Mutating a nanobody against ribosomal protein eL33

The target was large ribosomal subunit protein eL33 from Ignisphaera aggregans.

Target sequence: MSYVSSSTRGIIIGYRKSRARQYCNQVLVKLFTDPKNVARFIGANVVVKDFYNNIYRGRVVRVHSYRNCVVIARFKPNIPGQAIGLYVDLFKT

Starting nanobody, numbered sequentially along the chain: QVQLVESGGGLVQAGGSLRLSCAASGSDLSKKFMGWYRQAPGKQRELVAAINLFGSTEYADSVKGRFTLSRDNAKNTVYLQMNSLKPEDTAVYYCNVFGRDDYWGQGTQVTVSS

The two are predicted to dock like this:
Amino acid sequence: MSYVSSSTRGIIIGYRKSRARQYCNQVLVKLFTDPKNVARFIGANVVVKDFYNNIYRGRVVRVHSYRNCVVIARFKPNIPGQAIGLYVDLFKT
Amino acid sequence: QVQLVESGGGLVQAGGSLRLSCAASGSDLSKKFMGWYRQAPGKQRELVAAINLFGSTEYADSVKGRFTLSRDNAKNTVYLQMNSLKPEDTAVYYCNVFGRDDYWGQGTQVTVSS
Repeated sequence: MSYVSSSTRGIIIGYRKSRARQYCNQVLVKLFTDPKNVARFIGANVVVKDFYNNIYRGRVVRVHSYRNCVVIARFKPNIPGQAIGLYVDLFKT
Repeated sequence: QVQLVESGGGLVQAGGSLRLSCAASGSDLSKKFMGWYRQAPGKQRELVAAINLFGSTEYADSVKGRFTLSRDNAKNTVYLQMNSLKPEDTAVYYCNVFGRDDYWGQGTQVTVSS
């Protein structure tokens, strides 16, 4: 067990999509961290604040690209389309 | 076909300044996420600065207050103004367009001598 929390900033770059559908509760998040640290954020909390100070909370469910530092985060409730391009905080206790 | 061309690198003494440019062709940068990364020999590539679709910027802690990222949409170009340079800023600097697809420039060398 570690007392040191991992935290980083990131940015929402889009919704997760398949060929036939968009997953409205899952987004791609680019992490501003060292590529070797990306896996540390699986299961991390994700917090984003919009222009109106509404707070949305999600969780990292898996890594999308280790090389490009992109993860998939699931939000509850679904994050609005206006959140694309917002900076987020990620942390794991 | 998206091409990114970095320029403005070079040799500078500590405390000096450089301005890096990244000119794009084949893509409208005003609708893209942009960043500058750097990689020193034997080190992992690291984010230096990013700009979102709203023009808001984020910086690595090591460069905050010294580097400024800006965008000129009319010239389809982003800039990285680097002030108060330190020897630890020595690296190849890469322009990156990221999103669904990632595009990288060829890199420009910045060397800061003491």

Every structure and effect described here was predicted, and none rests on a binding measurement.

1. The first candidate was I51L+G99F. Binder I51, in CDR2, grazed target Y87, and G99, in CDR3, grazed target I13. Predicted binding was weaker than for the starting design, which remained the incumbent. No reliable pose emerged. A phenyl ring in place of glycine may have crowded the interface, but the two mutations could not be separated.

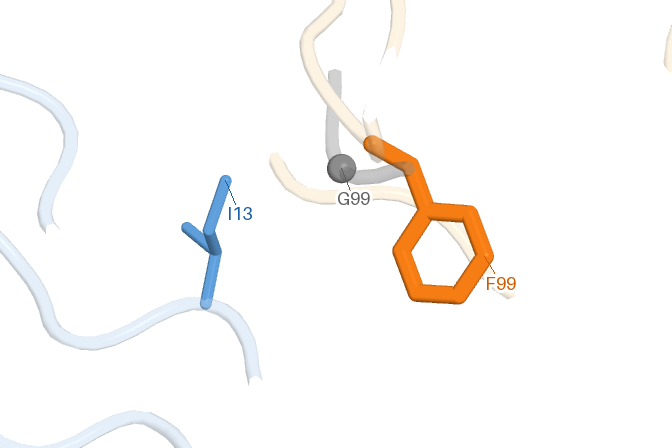
G99F near target I13, with the old side chain gray, the new one orange and target residues blue. In every panel, a dashed line is a polar contact in that particular model; the text goes by what most predictions agree on, which may be fewer bonds.

2. D102Y replaced a CDR3 aspartate that formed a salt bridge with target K30 and both hydrogen-bonded to and packed against target N68. Predicted binding was essentially unchanged, and the incumbent stayed. The tyrosine kept only the packing on N68, while framework Q44 gained contact with target K36. The salt bridge appeared dispensable here, or its loss was offset.

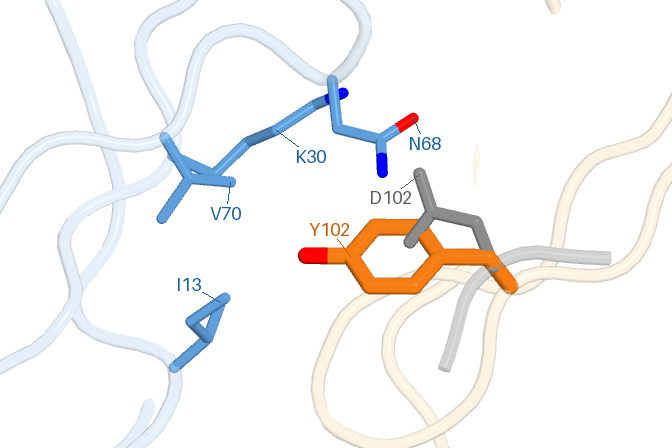
D102Y with target I13, K30, N68 and V70.

3. N52M+N96I changed two asparagines. In CDR2, N52 hydrogen-bonded to the backbone of target G85 and met target Y87 through packing and a backbone hydrogen bond; N96, in CDR3, only brushed target K30. The calculation strongly disfavored the pair, and the complex could not be placed with confidence. Methionine lacks the amide that suited G85, a plausible cause, although N96I may have contributed.

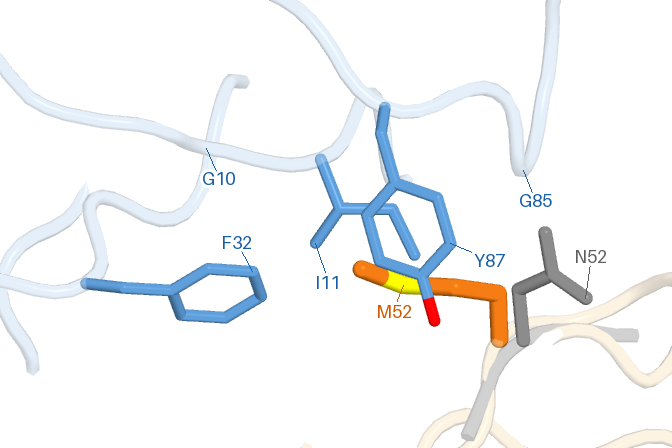
N52M with target G10, I11, F32, G85 and Y87.

4. Next came F54V+S56R+R100K. In CDR2, F54 lay against target F51 and G85, and S56 made a backbone hydrogen bond to target Y87. In CDR3, R100 rested on target K17, close to its like charge. The combination was predicted to impair binding and gave no dependable pose. Valine offers less packing surface than phenylalanine and lysine keeps the positive charge, but no single cause could be assigned.

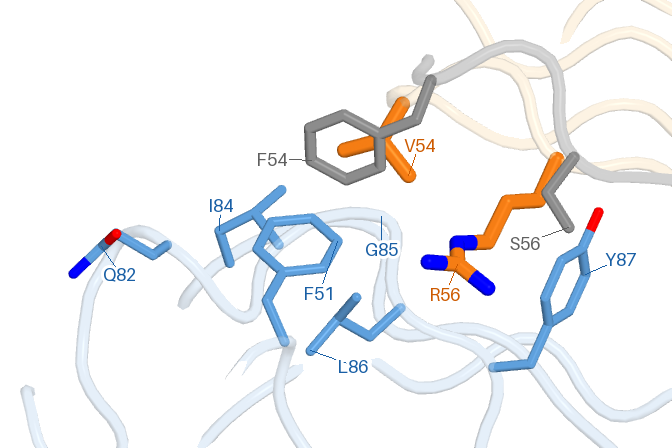
F54V and S56R with target F51, Q82, I84, G85, L86 and Y87.

5. N52Y+S56Y+T57N fell entirely within CDR2, where N52 bonded to target G85 and Y87, S56 bonded to Y87, and T57 scarcely reached Y87. Predicted binding was much weaker, with the binding mode left uncertain. Two added aromatic rings may have been too bulky for a loop that lay within hydrogen-bonding distance of the target's strand.

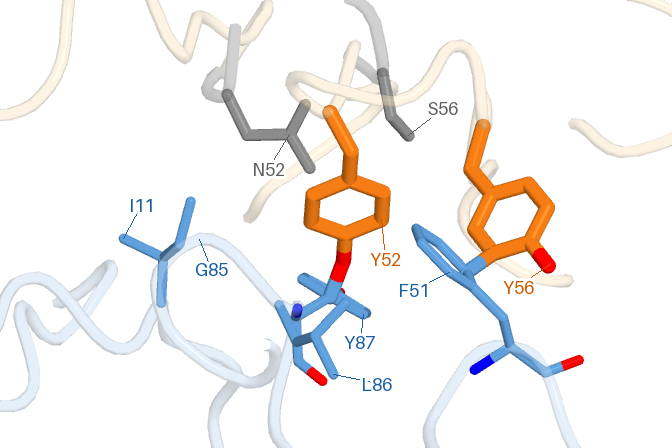
N52Y and S56Y with target I11, F51, G85, L86 and Y87.

6. I51F was tested alone, at a CDR2 position with only marginal contact to target Y87. It was predicted to impair binding severely, and no credible pose was found. So slight a contact did not explain the loss. This side chain usually points into a nanobody's core, so a larger one may have distorted the loop.

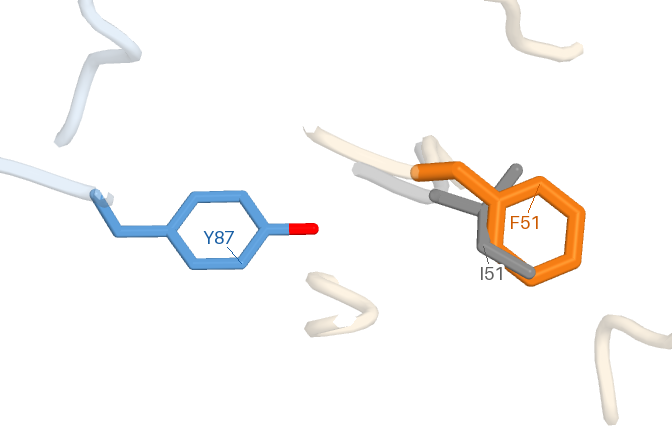
I51F beside target Y87.

7. L53K+F54Y altered neighbors in CDR2. L53 had no consistent contact with the target, while F54 packed against target F51 and G85. The calculation favored this candidate, and it became the incumbent. Y54 still lay on G85 and now hydrogen-bonded to the backbone of target I84, which K53 grazed. Binder A50 lost its packing on target F32, and binder F98 its packing on target I13. A ring that could also donate a hydrogen bond probably suited this exposed backbone, though the share due to K53 was unknown.

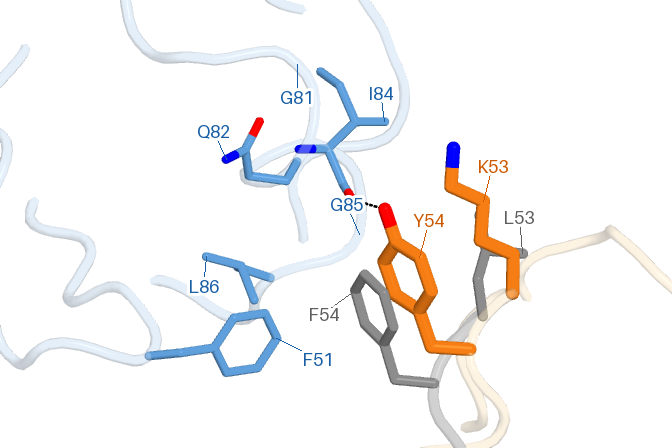
F54Y and L53K with target F51, G81, Q82, I84, G85 and L86.

8. In F33D+K53T+E58A, the CDR1 residue F33 had covered target I11, I13 and G85, and K53 had brushed target I84. E58, in CDR2, had formed a salt bridge with target R9 and packed on target Y87. Predicted binding fell sharply, leaving no trustworthy pose. A carboxylate beside two isoleucines could have been costly, as could cutting position 58 back to a methyl group.

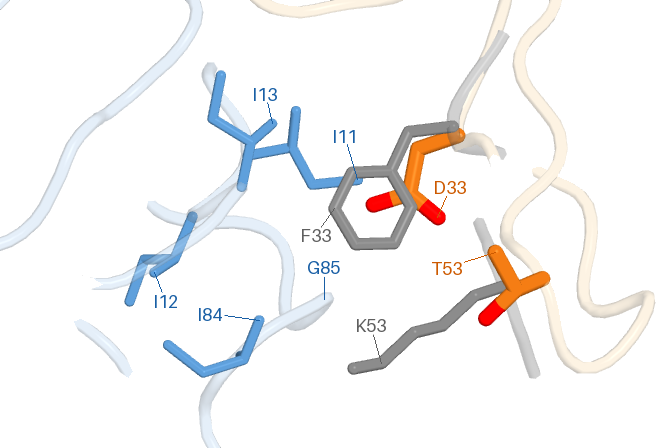
F33D and K53T with target I11, I12, I13, I84 and G85.

9. F33Y added a hydroxyl to the ring lying on target I11, I13 and G85. The calculation showed no real preference, so the incumbent was retained. Y33 packed on the same residues, and binder K53 gained a hydrogen bond to the backbone of target I84. The hydroxyl itself found no partner, which may explain the lack of benefit.

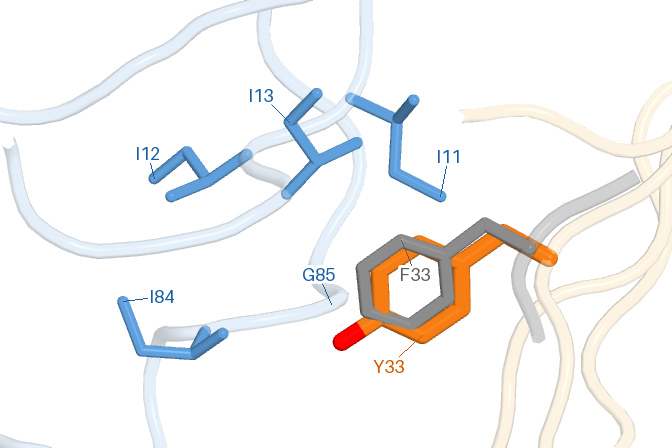
F33Y with target I11, I12, I13, I84 and G85.

10. N52D+F98I paired a CDR2 mutation with one in CDR3. In the incumbent, N52 packed on target G85 and hydrogen-bonded to its backbone, while F98 contacted target I11, K30 and F32. The pair was heavily disfavored by the calculation and yielded no confident placement. Aspartate resembles asparagine in shape but cannot donate a side-chain hydrogen bond, which may have mattered at G85. The effect of F98I was not isolated.

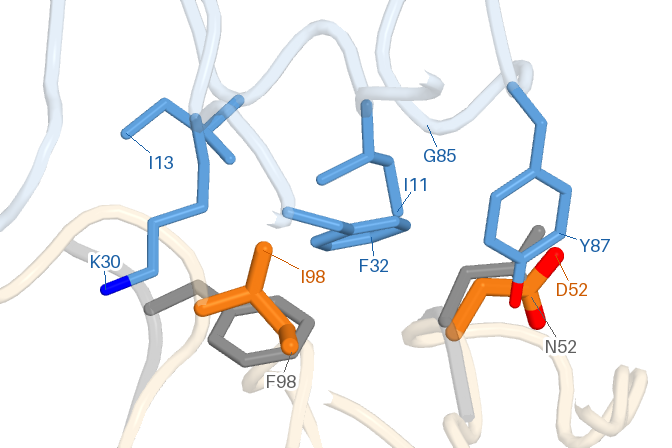
F98I and N52D with target I11, I13, K30, F32, G85 and Y87.

11. N52K changed only the asparagine bonded to the backbone of target G85. Predicted binding was far weaker, and the pose was unresolved. Lysine can donate hydrogen bonds, but its long, charged side chain probably could not fit where the short, neutral amide had.

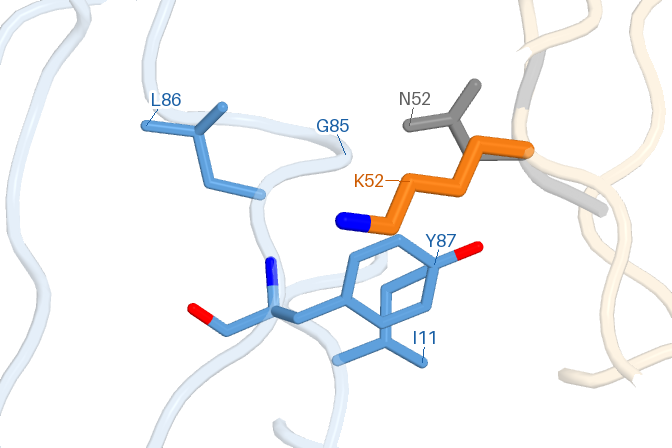
N52K with target I11, G85, L86 and Y87.

12. Y54S removed the ring that lay on target G85 and hydrogen-bonded to the backbone of target I84. The mutation was predicted to impair binding. S54 made no lasting contact with the target. Serine kept a hydroxyl, but apparently on too short a side chain to reach the partner or replace the packing.

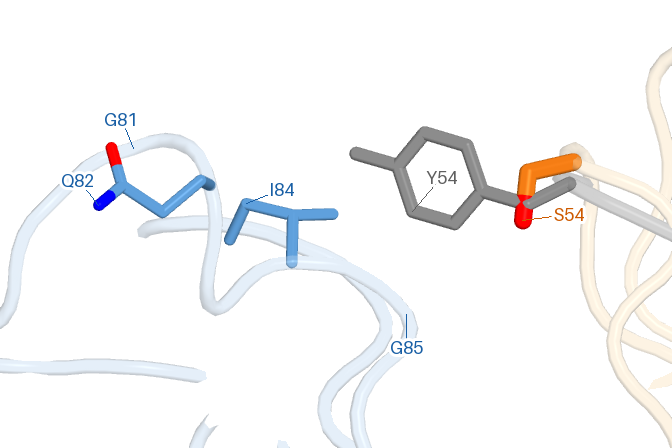
Y54S with target G81, Q82, I84 and G85.

13. Y54T+R100Q+D102E involved the same tyrosine, in contact with target I84 and G85, and two CDR3 residues. In the incumbent, R100 hydrogen-bonded to the backbone of target Y15, packed on target L28 and sat near the positive charge of target K17; D102 hardly touched target N68. The calculation disfavored the candidate. Neither T54 nor Q100 held a stable contact. E102 formed a salt bridge with target K30 and packed on N68, framework Y37 hydrogen-bonded to K30, and binder A50 regained target F32. These gains seemingly did not make up for losing two long side chains from the interface.

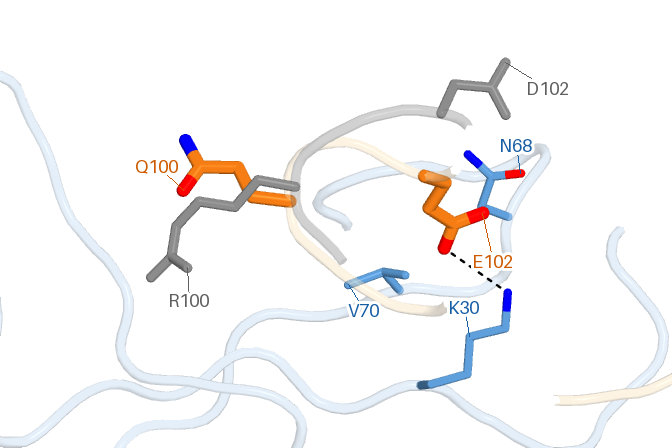
D102E and R100Q with target K30, N68 and V70.

14. N52S put a smaller polar residue in place of the asparagine that packed on and bonded to target G85. The predicted loss of binding was large, and no convincing pose remained. With both a shorter and a longer substitute faring badly on their own, the position seemed to need asparagine's particular reach and hydrogen-bond geometry.

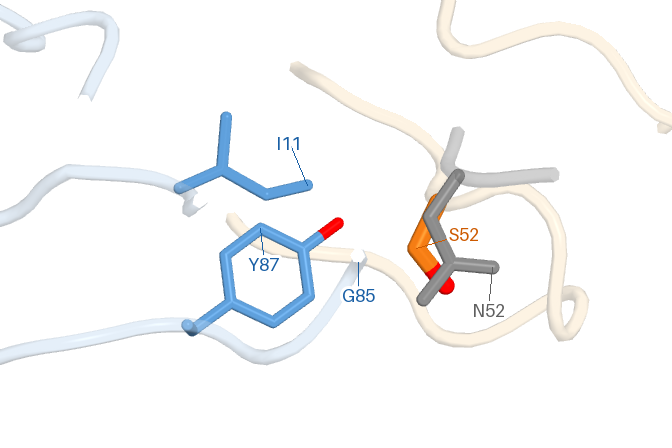
N52S with target I11, G85 and Y87.

15. F33A removed the CDR1 ring that spanned target I11, I13 and G85. Predicted binding was much stronger, and this candidate took over as the incumbent. A33 only grazed I11. Binder Y54 gave up its hydrogen bond to target I84, now bonding to the backbone of target Q82 and packing on target F51 and L86, and binder D102 again formed a salt bridge with target K30. Despite its contacts, an aromatic ring at 33 may have kept the neighboring loops from settling against the target.

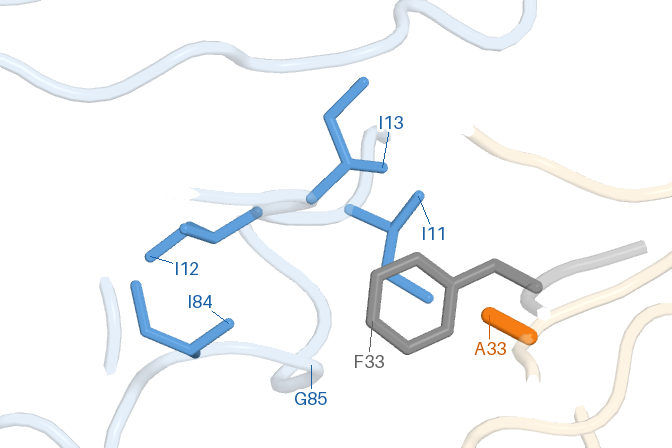
F33A with target I11, I12, I13, I84 and G85.

16. Y54N+F98Q+D102T was made on the new incumbent. There Y54 contacted target F51, L86 and Q82, F98 packed on target I11, K30 and F32, and D102 paired with K30 and rested on target N68. The set was predicted to impair binding greatly, and the model offered no firm pose. Removing two aromatic surfaces and a salt bridge together probably took away too much, though their separate costs were unknown.

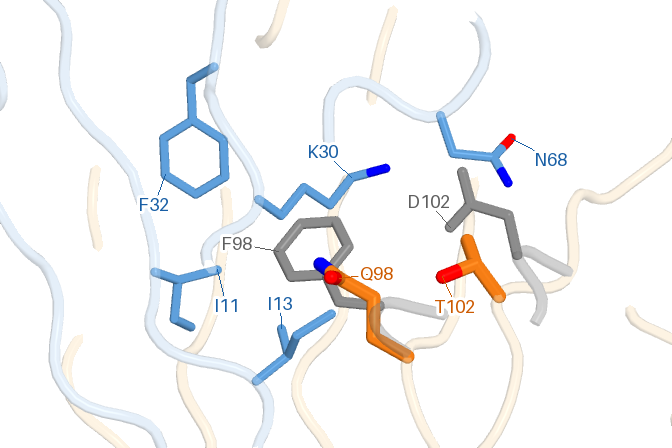
F98Q and D102T with target I11, I13, K30, F32 and N68.

17. I51Y+D102S replaced the isoleucine that skimmed target Y87 and the aspartate that engaged target K30 and N68. Much weaker binding was predicted. Y51 still scarcely met Y87. S102 lost the salt bridge but hydrogen-bonded to and packed on N68, while binder Y54 gained a hydrogen bond to the backbone of target I84 and packing on target G85. These contacts did not readily explain so large a drop. Since I51F alone had been damaging and D102Y neutral on the starting design, the ring at 51 was the likelier cause.

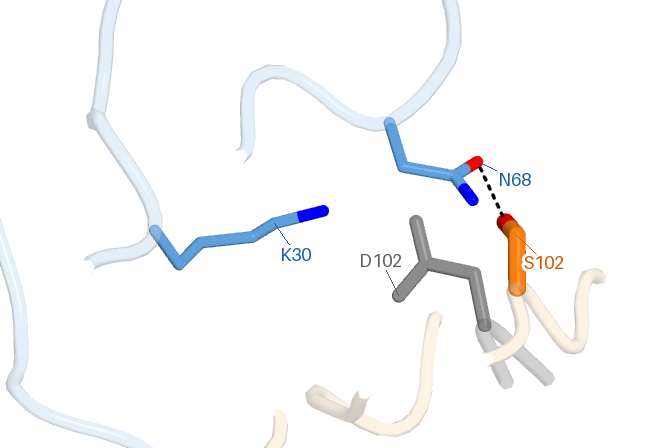
D102S with target K30 and N68.

18. A33N+E58L+F98I touched all three CDRs. A33 had grazed target I11, E58 had paired with target R9 and packed on target Y87, and F98 had lain on target I11, K30 and F32. The combination was predicted to improve binding and became the incumbent. N33 packed on I11, L58 on R9, F32 and Y87, and I98 on K30 and F32. Binder Y54 recovered its bond to target I84, and binder G99 and R100 gained backbone hydrogen bonds to K30 and target N68, respectively. Binder N96 lost a hydrogen bond to K30, and D102 its packing on N68. Leucine may have repaid the lost salt bridge with nonpolar contact, and the smaller I98 may have let CDR3 approach more closely, but no mutation could be credited alone.

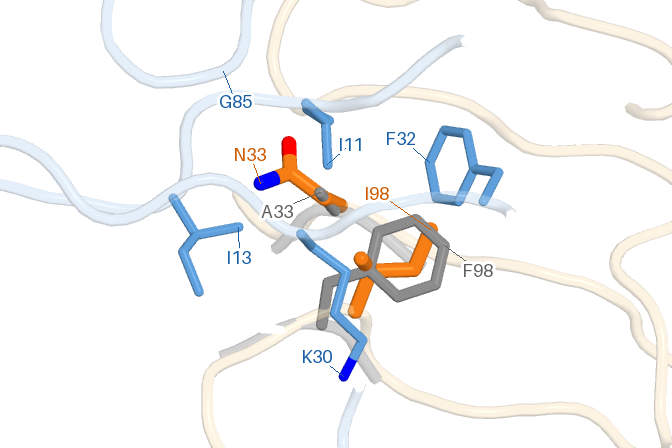
F98I and A33N with target I11, I13, K30, F32 and G85.

19. Y54T replaced a tyrosine that now packed on target F51 and L86 and hydrogen-bonded to the backbones of target Q82 and I84. The calculation disfavored it, and the incumbent stood. T54 kept no persistent contact, suggesting that, like serine, it was too short to serve this patch.

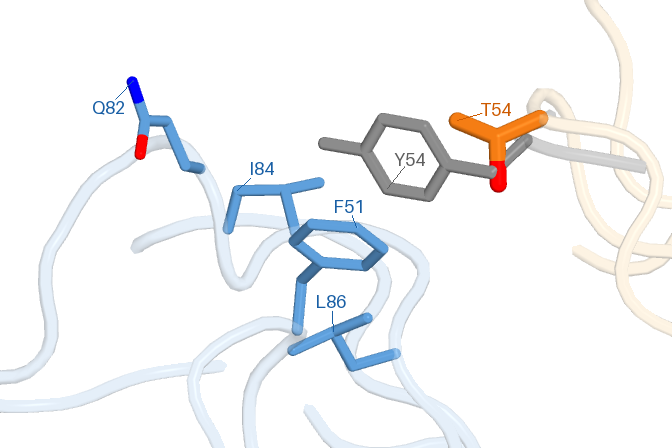
Y54T with target F51, Q82, I84 and L86.

The best design overall was candidate 18, which carried F33N+L53K+F54Y+E58L+F98I relative to the start. Its predicted binding was far stronger than the starting design's, and its interface was modelled with confidence.

Final sequence: QVQLVESGGGLVQAGGSLRLSCAASGSDLSKKNMGWYRQAPGKQRELVAAINKYGSTLYADSVKGRFTLSRDNAKNTVYLQMNSLKPEDTAVYYCNVIGRDDYWGQGTQVTVSS

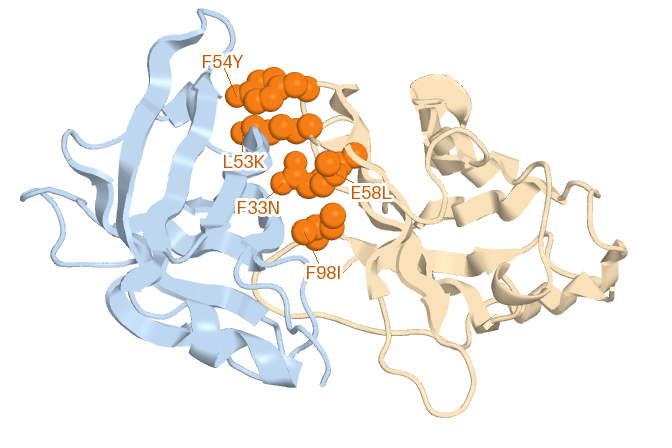
The whole final complex, with the target pale blue, the binder pale orange and side chains that differ from the start as orange spheres.

The predictions favored a binder whose CDR2 lay closely along target G85 to Y87, with backbone hydrogen bonds from binder A50, N52 and S56 to Y87. Position 52 called for asparagine, bonded to the backbone of G85; every candidate that replaced it fared far worse. Position 54 was best served by tyrosine, whose ring covered target F51 and L86 while it bonded to the backbones of target Q82 and I84.

Facing target I11, the calculation preferred a small, uncharged side chain at binder 33, alanine or asparagine, over an aromatic ring. Around target F32, the favored design used aliphatic residues: framework L47, together with L58 and I98, which were favorable as part of a joint change. In CDR3, R100 packed on target I13 and L28, and residues 99 to 102 made polar contacts with target K30 and N68, including a D102 salt bridge that an earlier design had lost without predicted penalty.

The predictions argued against replacing binder N52, shortening Y54 or putting an aromatic residue at binder 51, and they cautioned against assuming that a larger side chain with more contacts would bind better.